# Side-chain choices in a minibinder for a Ppx/GppA domain protein

The target, a bacterial Ppx/GppA phosphatase C-terminal domain-containing protein: MIINSGLAGFTPREVALISLLARFHRKGKPTPLEFQSLLAEDDPLRLIRLTAILRLAEFLERGRNAAIDDVAVIWNNRQLFITLIADEYPAVELWQARRNAVSLVESAFEREVILDSSAVTM

The starting 84-residue binder: LSLRTIKLFRALAAALREMEKFPGGVAVIFGDDDDGVVVVIVSFRDPDDGRQRFKIYRFRFPPNPDDDDDDLEQLFRFLRRLFN

The predicted pose of the binder on its target:
Amino acid sequence: MIINSGLAGFTPREVALISLLARFHRKGKPTPLEFQSLLAEDDPLRLIRLTAILRLAEFLERGRNAAIDDVAVIWNNRQLFITLIADEYPAVELWQARRNAVSLVESAFEREVILDSSAVTM
Amino acid sequence: LSLRTIKLFRALAAALREMEKFPGGVAVIFGDDDDGVVVVIVSFRDPDDGRQRFKIYRFRFPPNPDDDDDDLEQLFRFLRRLFN
């Protein structure tokens, strides 16, 4: 187990955060669980935000097809636009990320998320 | 976790950290799979003077094709930087 591995230079707080990210990177609501006493005051929000980004990345790259070349992000106070740059419209990756990851990103950053691609399907 | 997932995660995390500092902006993330260099270009309007400004982040993410522990170690080192 990572916490018991004796990772040099990592504090108990850091190991707890890494362990929680590993537990929640695919599904579930990220919470401190049994590690609450090890965490700093802002760490629950930090965990949610990092989990959201990791989960989004995981579902976008789940197929391992290298379908996505680049990413563009546009934001304001209310919205977060995430545009996938690809040669062909990445419909499967968009569907999976919208289904499994977008809602956590929306709650983590308190914004509506618009996830789409620049590739043309016309 | 795949190498591509970790690269994308790092790039998005860098872009979204700037989102916390500035109310609006644009980030474009470029990756080079051959040498593992990722470039994040963030453009935003500075609220203090109204000028358009740019930040450029570059990081290398070395490929680790045969070692799952090495991918995890690289993720841990990156996460440690984000925690502090």

The target's site includes a helical face around Ile53 and Glu61, a strand running from Asp69 to Asn76, and a patch around Phe10 and Ile18. The binder meets these with its first helix, first strand and second helix, respectively.

All structures and binding effects here come from computation, not experiment. Each mutant is built on and compared with the incumbent, the best design so far. Residues belong to the binder unless marked as the target's.

## 1. Positions 1 and 24

Problem: What happens when two loop residues change, Leu1 to Met and Gly24 to Ser?

Solution: The pair is predicted to strengthen binding, and this mutant becomes the incumbent. Met1 keeps leucine's contact with target His25 and also reaches target Leu54. Ser24 rests against target Asn76, which glycine only grazed. Gly31 gains a backbone hydrogen bond with target Asp69, while Phe83 loses target Ile18 and Leu21. Either replacement may help by extending the packing.

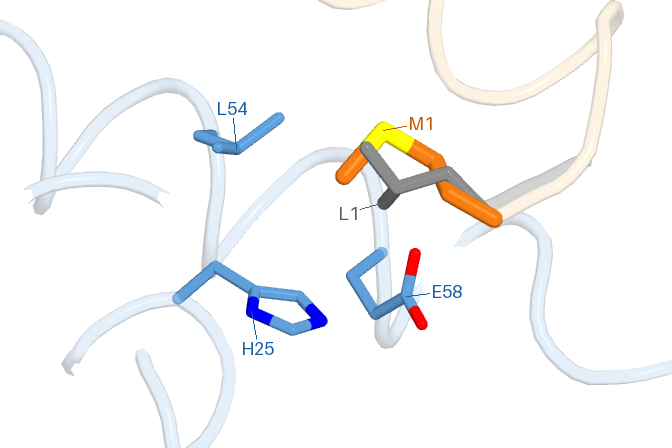
Leu1 to Met near target His25, Leu54 and Glu58, with the old side chain gray, the new one orange and target residues blue. The close-ups each come from a single predicted structure, whose polar contacts are dashed; only those that persist from model to model count as bonds in the text.

## 2. Positions 20 and 23

Problem: How does the binder respond to Glu20 to Gln in the first helix and Pro23 to Leu in the following loop?

Solution: The predicted effect is strongly negative, and the incumbent stays. Glu20 formed a salt bridge with target Arg49, and Pro23 a backbone hydrogen bond with target Asn77. The mutant cannot be placed reliably. Losing the charge or proline's rigidity could be responsible.

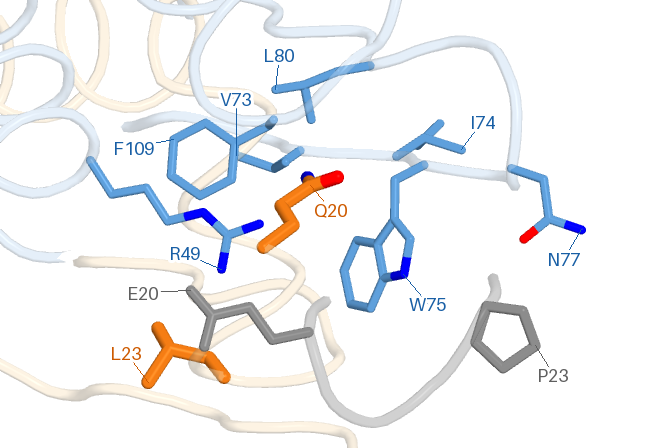
Glu20 to Gln and Pro23 to Leu, overlaid on the earlier pose near target Arg49, Trp75 and Asn77.

## 3. Positions 31, 77 and 83

Problem: What follows from Gly31 to Ile in a loop, with Arg77 to Leu and Phe83 to Tyr in the second helix?

Solution: This mutant is more likely to bind, by the model, and takes over as incumbent. Ile31 keeps a backbone hydrogen bond to target Asp70 but loses the one with target Asp69. Leu77, like arginine, only brushes target Phe10. Tyr83 has no consistent partner, whereas phenylalanine lay against target Glu14, Leu17 and Leu50. These contacts do not explain the gain.

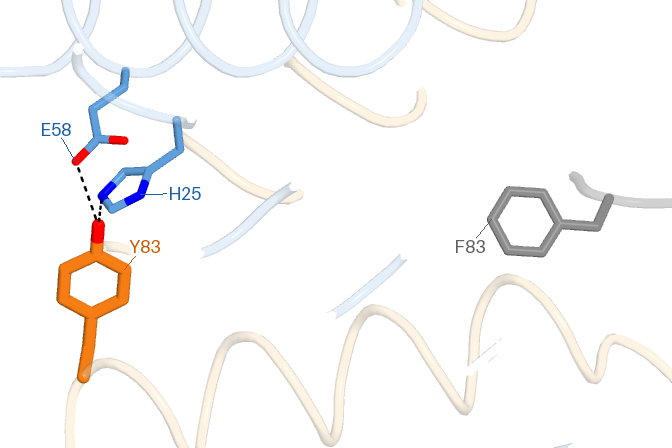
Phe83 to Tyr near target His25 and Glu58, with the old binder overlaid on the new pose.

## 4. Positions 30 and 82

Problem: What is the effect of Phe30 to Leu in the strand and Leu82 to Met in the second helix?

Solution: Predicted binding is about the same, so neither is kept. Leu30 sits against target Asp70, which phenylalanine only skimmed. Met82 grazes target Leu50, where leucine had no lasting contact. Both replacements stay hydrophobic at marginal positions, which may explain the tolerance.

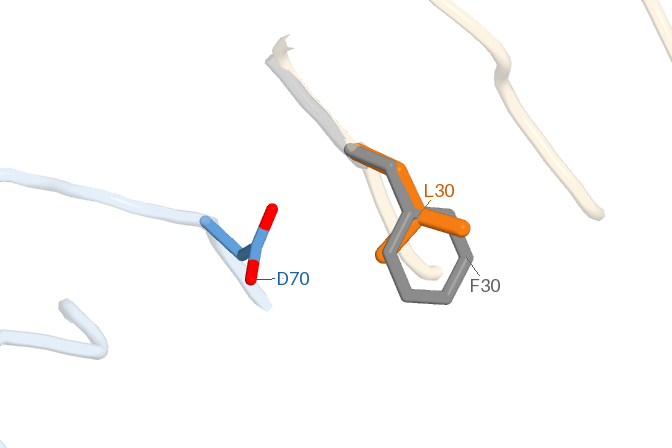
Phe30 to Leu beside target Asp70.

## 5. Positions 15 and 78

Problem: How does the design fare with Ala15 to Glu in the first helix and Phe78 to Ser in the second?

Solution: The pair is predicted to weaken binding greatly and is discarded. Ala15 lightly touched target Trp75, Phe78 had no regular target partner, and no dependable pose emerges for the mutant. Glutamate may put a charge in a tight space, or serine may deprive the binder's core of a large hydrophobic group.

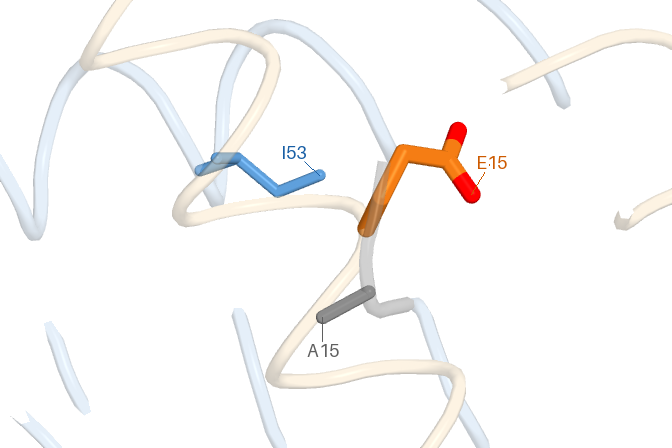
Ala15 to Glu, overlaid on the earlier pose near target Ile53.

## 6. Positions 27 and 77

Problem: What results from Ala27 to Gln in the strand and Leu77 to Asn in the second helix?

Solution: By the model, this mutant is far less likely to bind, and the incumbent stands. Ala27 paired through its backbone with target Val73, while Leu77 just reached target Phe10. The mutant's placement is uncertain. Glutamine might crowd the paired strands, although asparagine, a poor helix former, could also contribute.

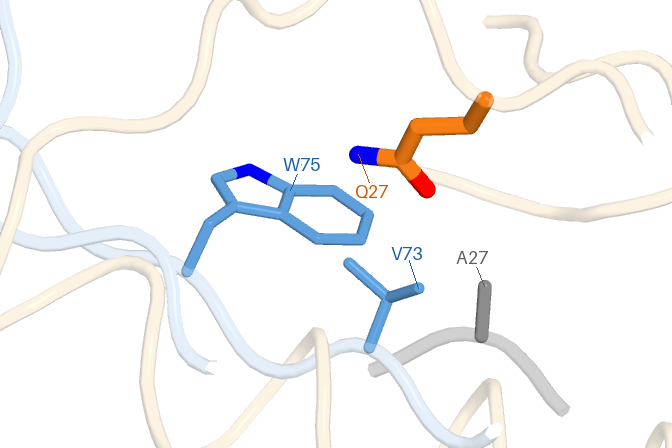
Ala27 to Gln, overlaid on the earlier pose near target Val73 and Trp75.

## 7. Positions 26, 73 and 76

Problem: What does Val26 to Arg in the strand do alongside Glu73 to Arg and Phe76 to Ala in the second helix?

Solution: The predicted effect is roughly neutral, and none is carried forward. Arg26 lies against target Ile74 as valine did, plausibly through its hydrocarbon stem. Arg73 hydrogen-bonds to the backbone of target Gly6, and Ala76 meets target Phe10 and Ile18. Neither predecessor had a stable contact, yet the additions bring no clear benefit.

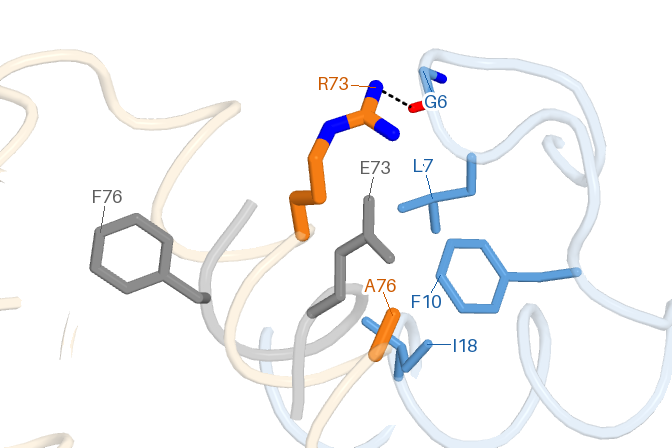
Phe76 to Ala and Glu73 to Arg near target Gly6, Phe10 and Ile18, with the old binder overlaid on the new pose.

## 8. Positions 9 and 16

Problem: How does the first helix respond to Phe9 to Ile and Leu16 to Val?

Solution: Binding is predicted to change little, leaving the incumbent in place. Ile9 keeps target Leu54 and trades target Leu50 and Ile53 for Ala57. Val16 retains target Ile53 and Phe109 but loses target Leu80. This nonpolar face seems to accept somewhat smaller hydrophobic side chains here.

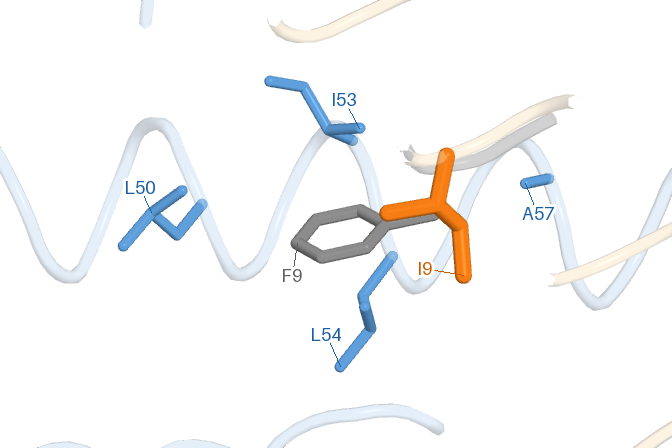
Phe9 to Ile among target Leu50, Ile53, Leu54 and Ala57.

## 9. Positions 4 and 8

Problem: What comes of Arg4 to Glu and Leu8 to Val, early in the first helix?

Solution: These replacements are predicted to weaken binding sharply, and both are dropped. Arg4 made a salt bridge with target Glu61 and a hydrogen bond to the backbone of target Ile68. Glu4 loses both and sets a negative charge against target Glu61. Val8 keeps target Ala57 but exchanges target Leu60 for Glu61. Charge repulsion is a plausible cause, though the shorter valine may share the blame.

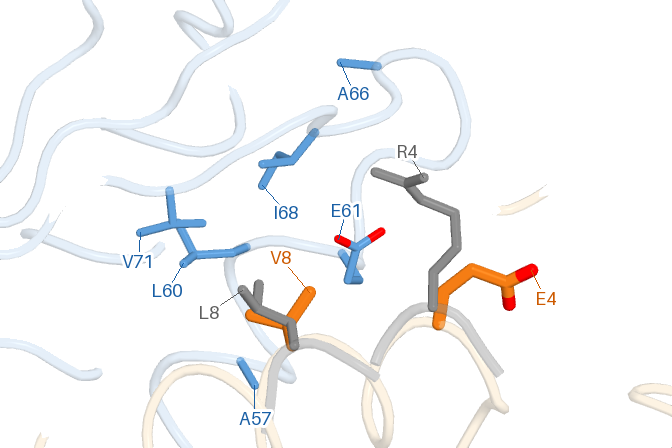
Leu8 to Val and Arg4 to Glu near target Ala57, Leu60, Glu61 and Ile68.

## 10. Positions 73, 76 and 79

Problem: What happens when the second helix takes Glu73 to Arg, Phe76 to Ala and Leu79 to Ile?

Solution: The mutant is about as likely to bind, by the model, and is not adopted. None of the old residues held a persistent contact. Arg73 now hydrogen-bonds to the backbone of target Gly6 and Ala8, Arg73 and Ala76 touch target Phe10, and Ile79 meets target Leu50. Added contacts along this helix again seem to matter little.

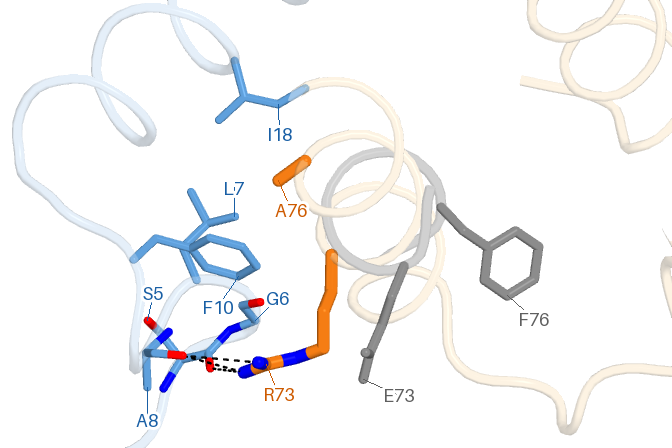
Glu73 to Arg and Phe76 to Ala near target Gly6, Ala8 and Phe10, with the old binder overlaid on the new pose.

## 11. Positions 20 and 26

Problem: What is the outcome of Glu20 to Pro in the first helix and Val26 to Phe in the strand?

Solution: Predicted binding weakens severely, so the incumbent remains. Glu20 paired with target Arg49 and Val26 leaned on target Ile74, but the mutant has no trustworthy pose. Proline removes the charge and can distort a helix. Arginine was tolerated at 26, so size alone is an unlikely explanation there, although a rigid ring might fit poorly.

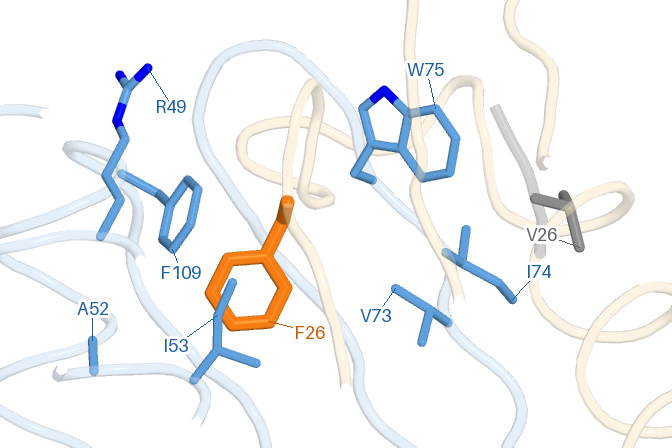
Val26 to Phe, overlaid on the earlier pose near target Val73, Ile74 and Trp75.

## 12. Positions 12, 71 and 82

Problem: How does Leu12 to Val in the first helix fare with Asp71 to Ile and Leu82 to Arg in the second?

Solution: The predicted effect is heavily negative, and the mutant is set aside. Val12 still touches target Ile53, and positions 71 and 82 lack regular target partners before and after. Glu20 stops packing against target Arg49, but that also happened in neutral mutants. The contacts leave this large loss unexplained.

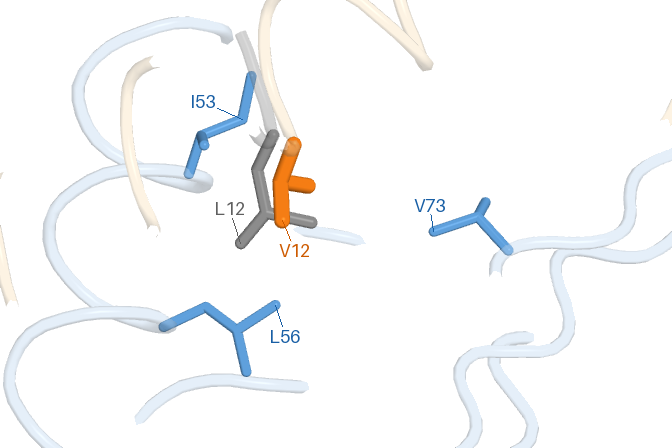
Leu12 to Val near target Ile53, Leu56 and Val73.

## 13. Positions 27 and 29

Problem: What do Ala27 to Tyr and Ile29 to Arg, both in the strand, do to binding?

Solution: They are predicted to weaken it greatly, and neither is retained. Ala27 and Ile29 made backbone hydrogen bonds with target Val73 and Val71, respectively, and Ile29 also packed against that Val71. The mutant finds no convincing position. A bulky ring or a charge on this nonpolar side of the strand may obstruct pairing.

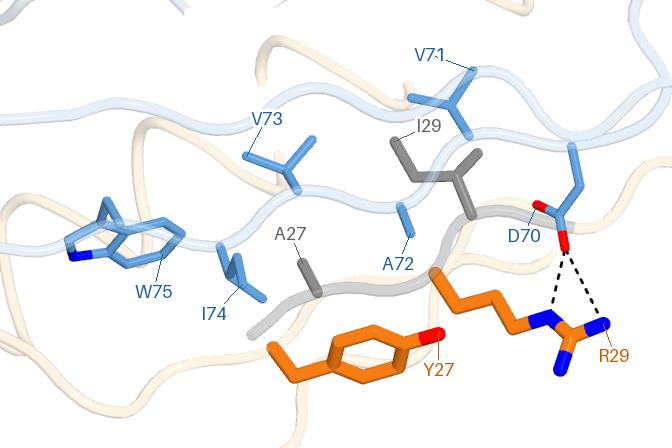
Ala27 to Tyr and Ile29 to Arg beside target Val71, Val73 and Trp75.

## 14. Positions 12, 13 and 83

Problem: What follows from Leu12 to His and Ala13 to Lys in the first helix, plus Tyr83 to His in the second?

Solution: The model makes binding far less likely, and the incumbent is unchanged. Leu12 rested on target Ile53, Ala13 grazed it, and Tyr83 had no consistent contact. The new pose is unreliable. Polar side chains at 12 and 13 probably suit this hydrophobic patch poorly, but neither is tested alone.

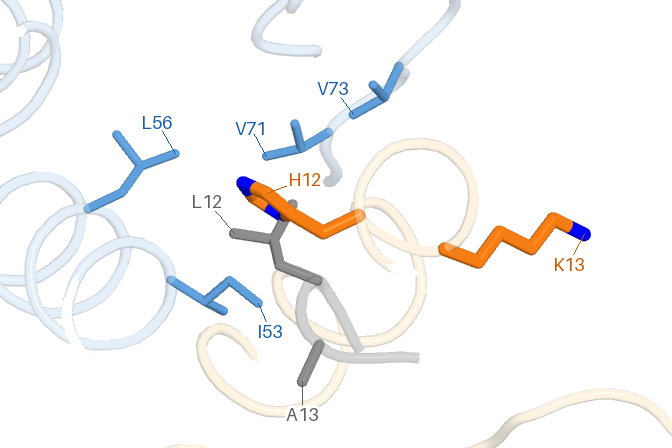
Leu12 to His and Ala13 to Lys near target Ile53, Leu56 and Val73.

## 15. Positions 22 and 74

Problem: How does the binder respond to Phe22 to His in a loop and Gln74 to Leu in the second helix?

Solution: The predicted effect is positive, making this mutant the incumbent. His22 preserves the backbone hydrogen bond to target Trp75, and neither side chain at 74 has a lasting target contact. Neighboring Leu75 now packs against target Leu21. The benefit may be indirect, perhaps through the seating of the second helix.

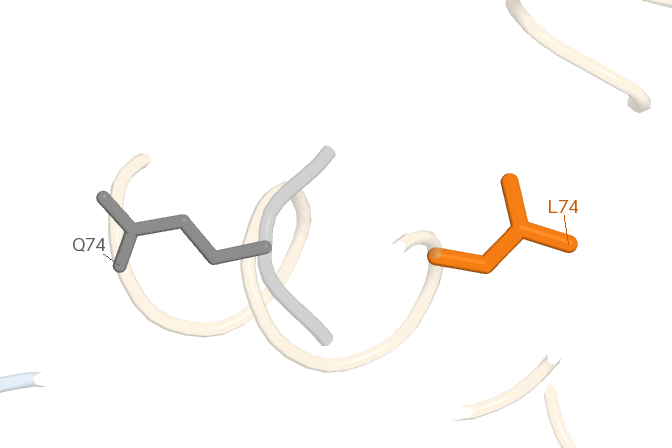
Gln74 to Leu, with the old binder overlaid on the new pose and no target residue close enough to draw.

## 16. Positions 30 and 76

Problem: What results from Phe30 to Lys in the strand and Phe76 to Ala in the second helix?

Solution: Predicted binding holds about level, and the incumbent stays. Lys30 forms a salt bridge with target Asp70, which phenylalanine only brushed. Ala76 keeps the contacts that Phe76 makes in this incumbent, with target Phe10 and Ile18. The salt bridge may be worth little, or may offset the loss of a ring.

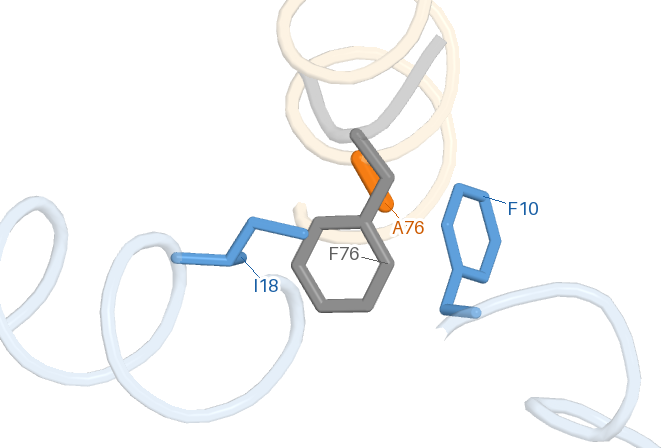
Phe76 to Ala beside target Phe10 and Ile18.

## 17. Positions 25, 29 and 73

Problem: What happens with Gly25 to Ala and Ile29 to Thr in the strand, and Glu73 to Pro in the second helix?

Solution: This mutant is much less likely to bind, by the model, and is dropped. The pose shifts. Ala25 loses the backbone hydrogen bond with target Trp75, Thr29 loses both bonding and packing with target Val71, and Pro23 releases target Asn77. Pro73 gains contact with target Leu7 and Phe10. Disrupted strand pairing probably drives the loss, though proline may also disturb its helix.

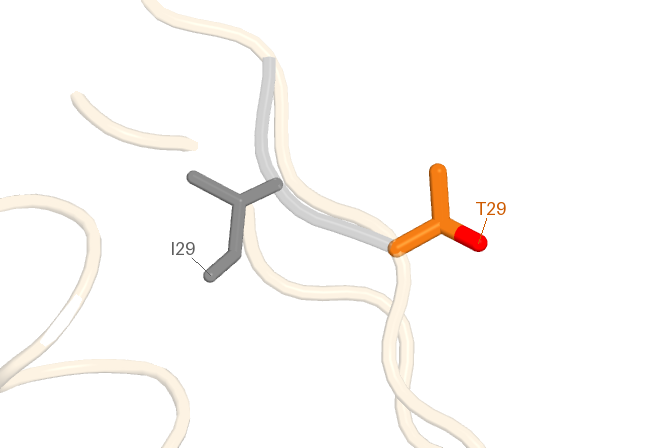
Ile29 to Thr, with the old binder overlaid on the new pose and no target residue close enough to draw.

## The resulting design

The best design is mutant 15: MSLRTIKLFRALAAALREMEKHPSGVAVIFIDDDDGVVVVIVSFRDPDDGRQRFKIYRFRFPPNPDDDDDDLELLFLFLRRLYN

It carries Met1, His22, Ser24, Ile31, Leu74, Leu77 and Tyr83. It is predicted to bind far better than the start, with a confidently modelled interface.

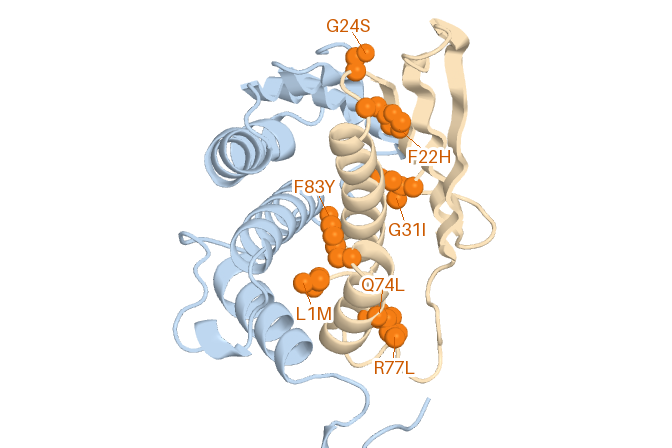
The final complex, with the target pale blue, the binder pale orange and side chains that differ from the start as orange spheres.

## What this target wants

The predictions favor a hydrophobic first helix, with Leu8, Phe9, Leu16 and Met19 covering the target's surface from Leu60 through Ile53 to Phe109, and Leu12 retained between them. Isoleucine at 9 and valine at 16 are tolerated together. Complementary charges flank this face: Arg4 meets target Glu61, and Glu20 meets target Arg49 and Arg111.

They also favor backbone pairing with the target's strand, with small residues at 25 and 27, hydrophobic Ile29, and Pro23 in the preceding loop. Positions 30 and 76 appear more permissive.

Because replacements came in groups, individual blame is inferred. The predictions argue against an acid at 4, loss of the acid at 20, polar or charged groups at 12, 13, 15 and 29, and bulk at 27.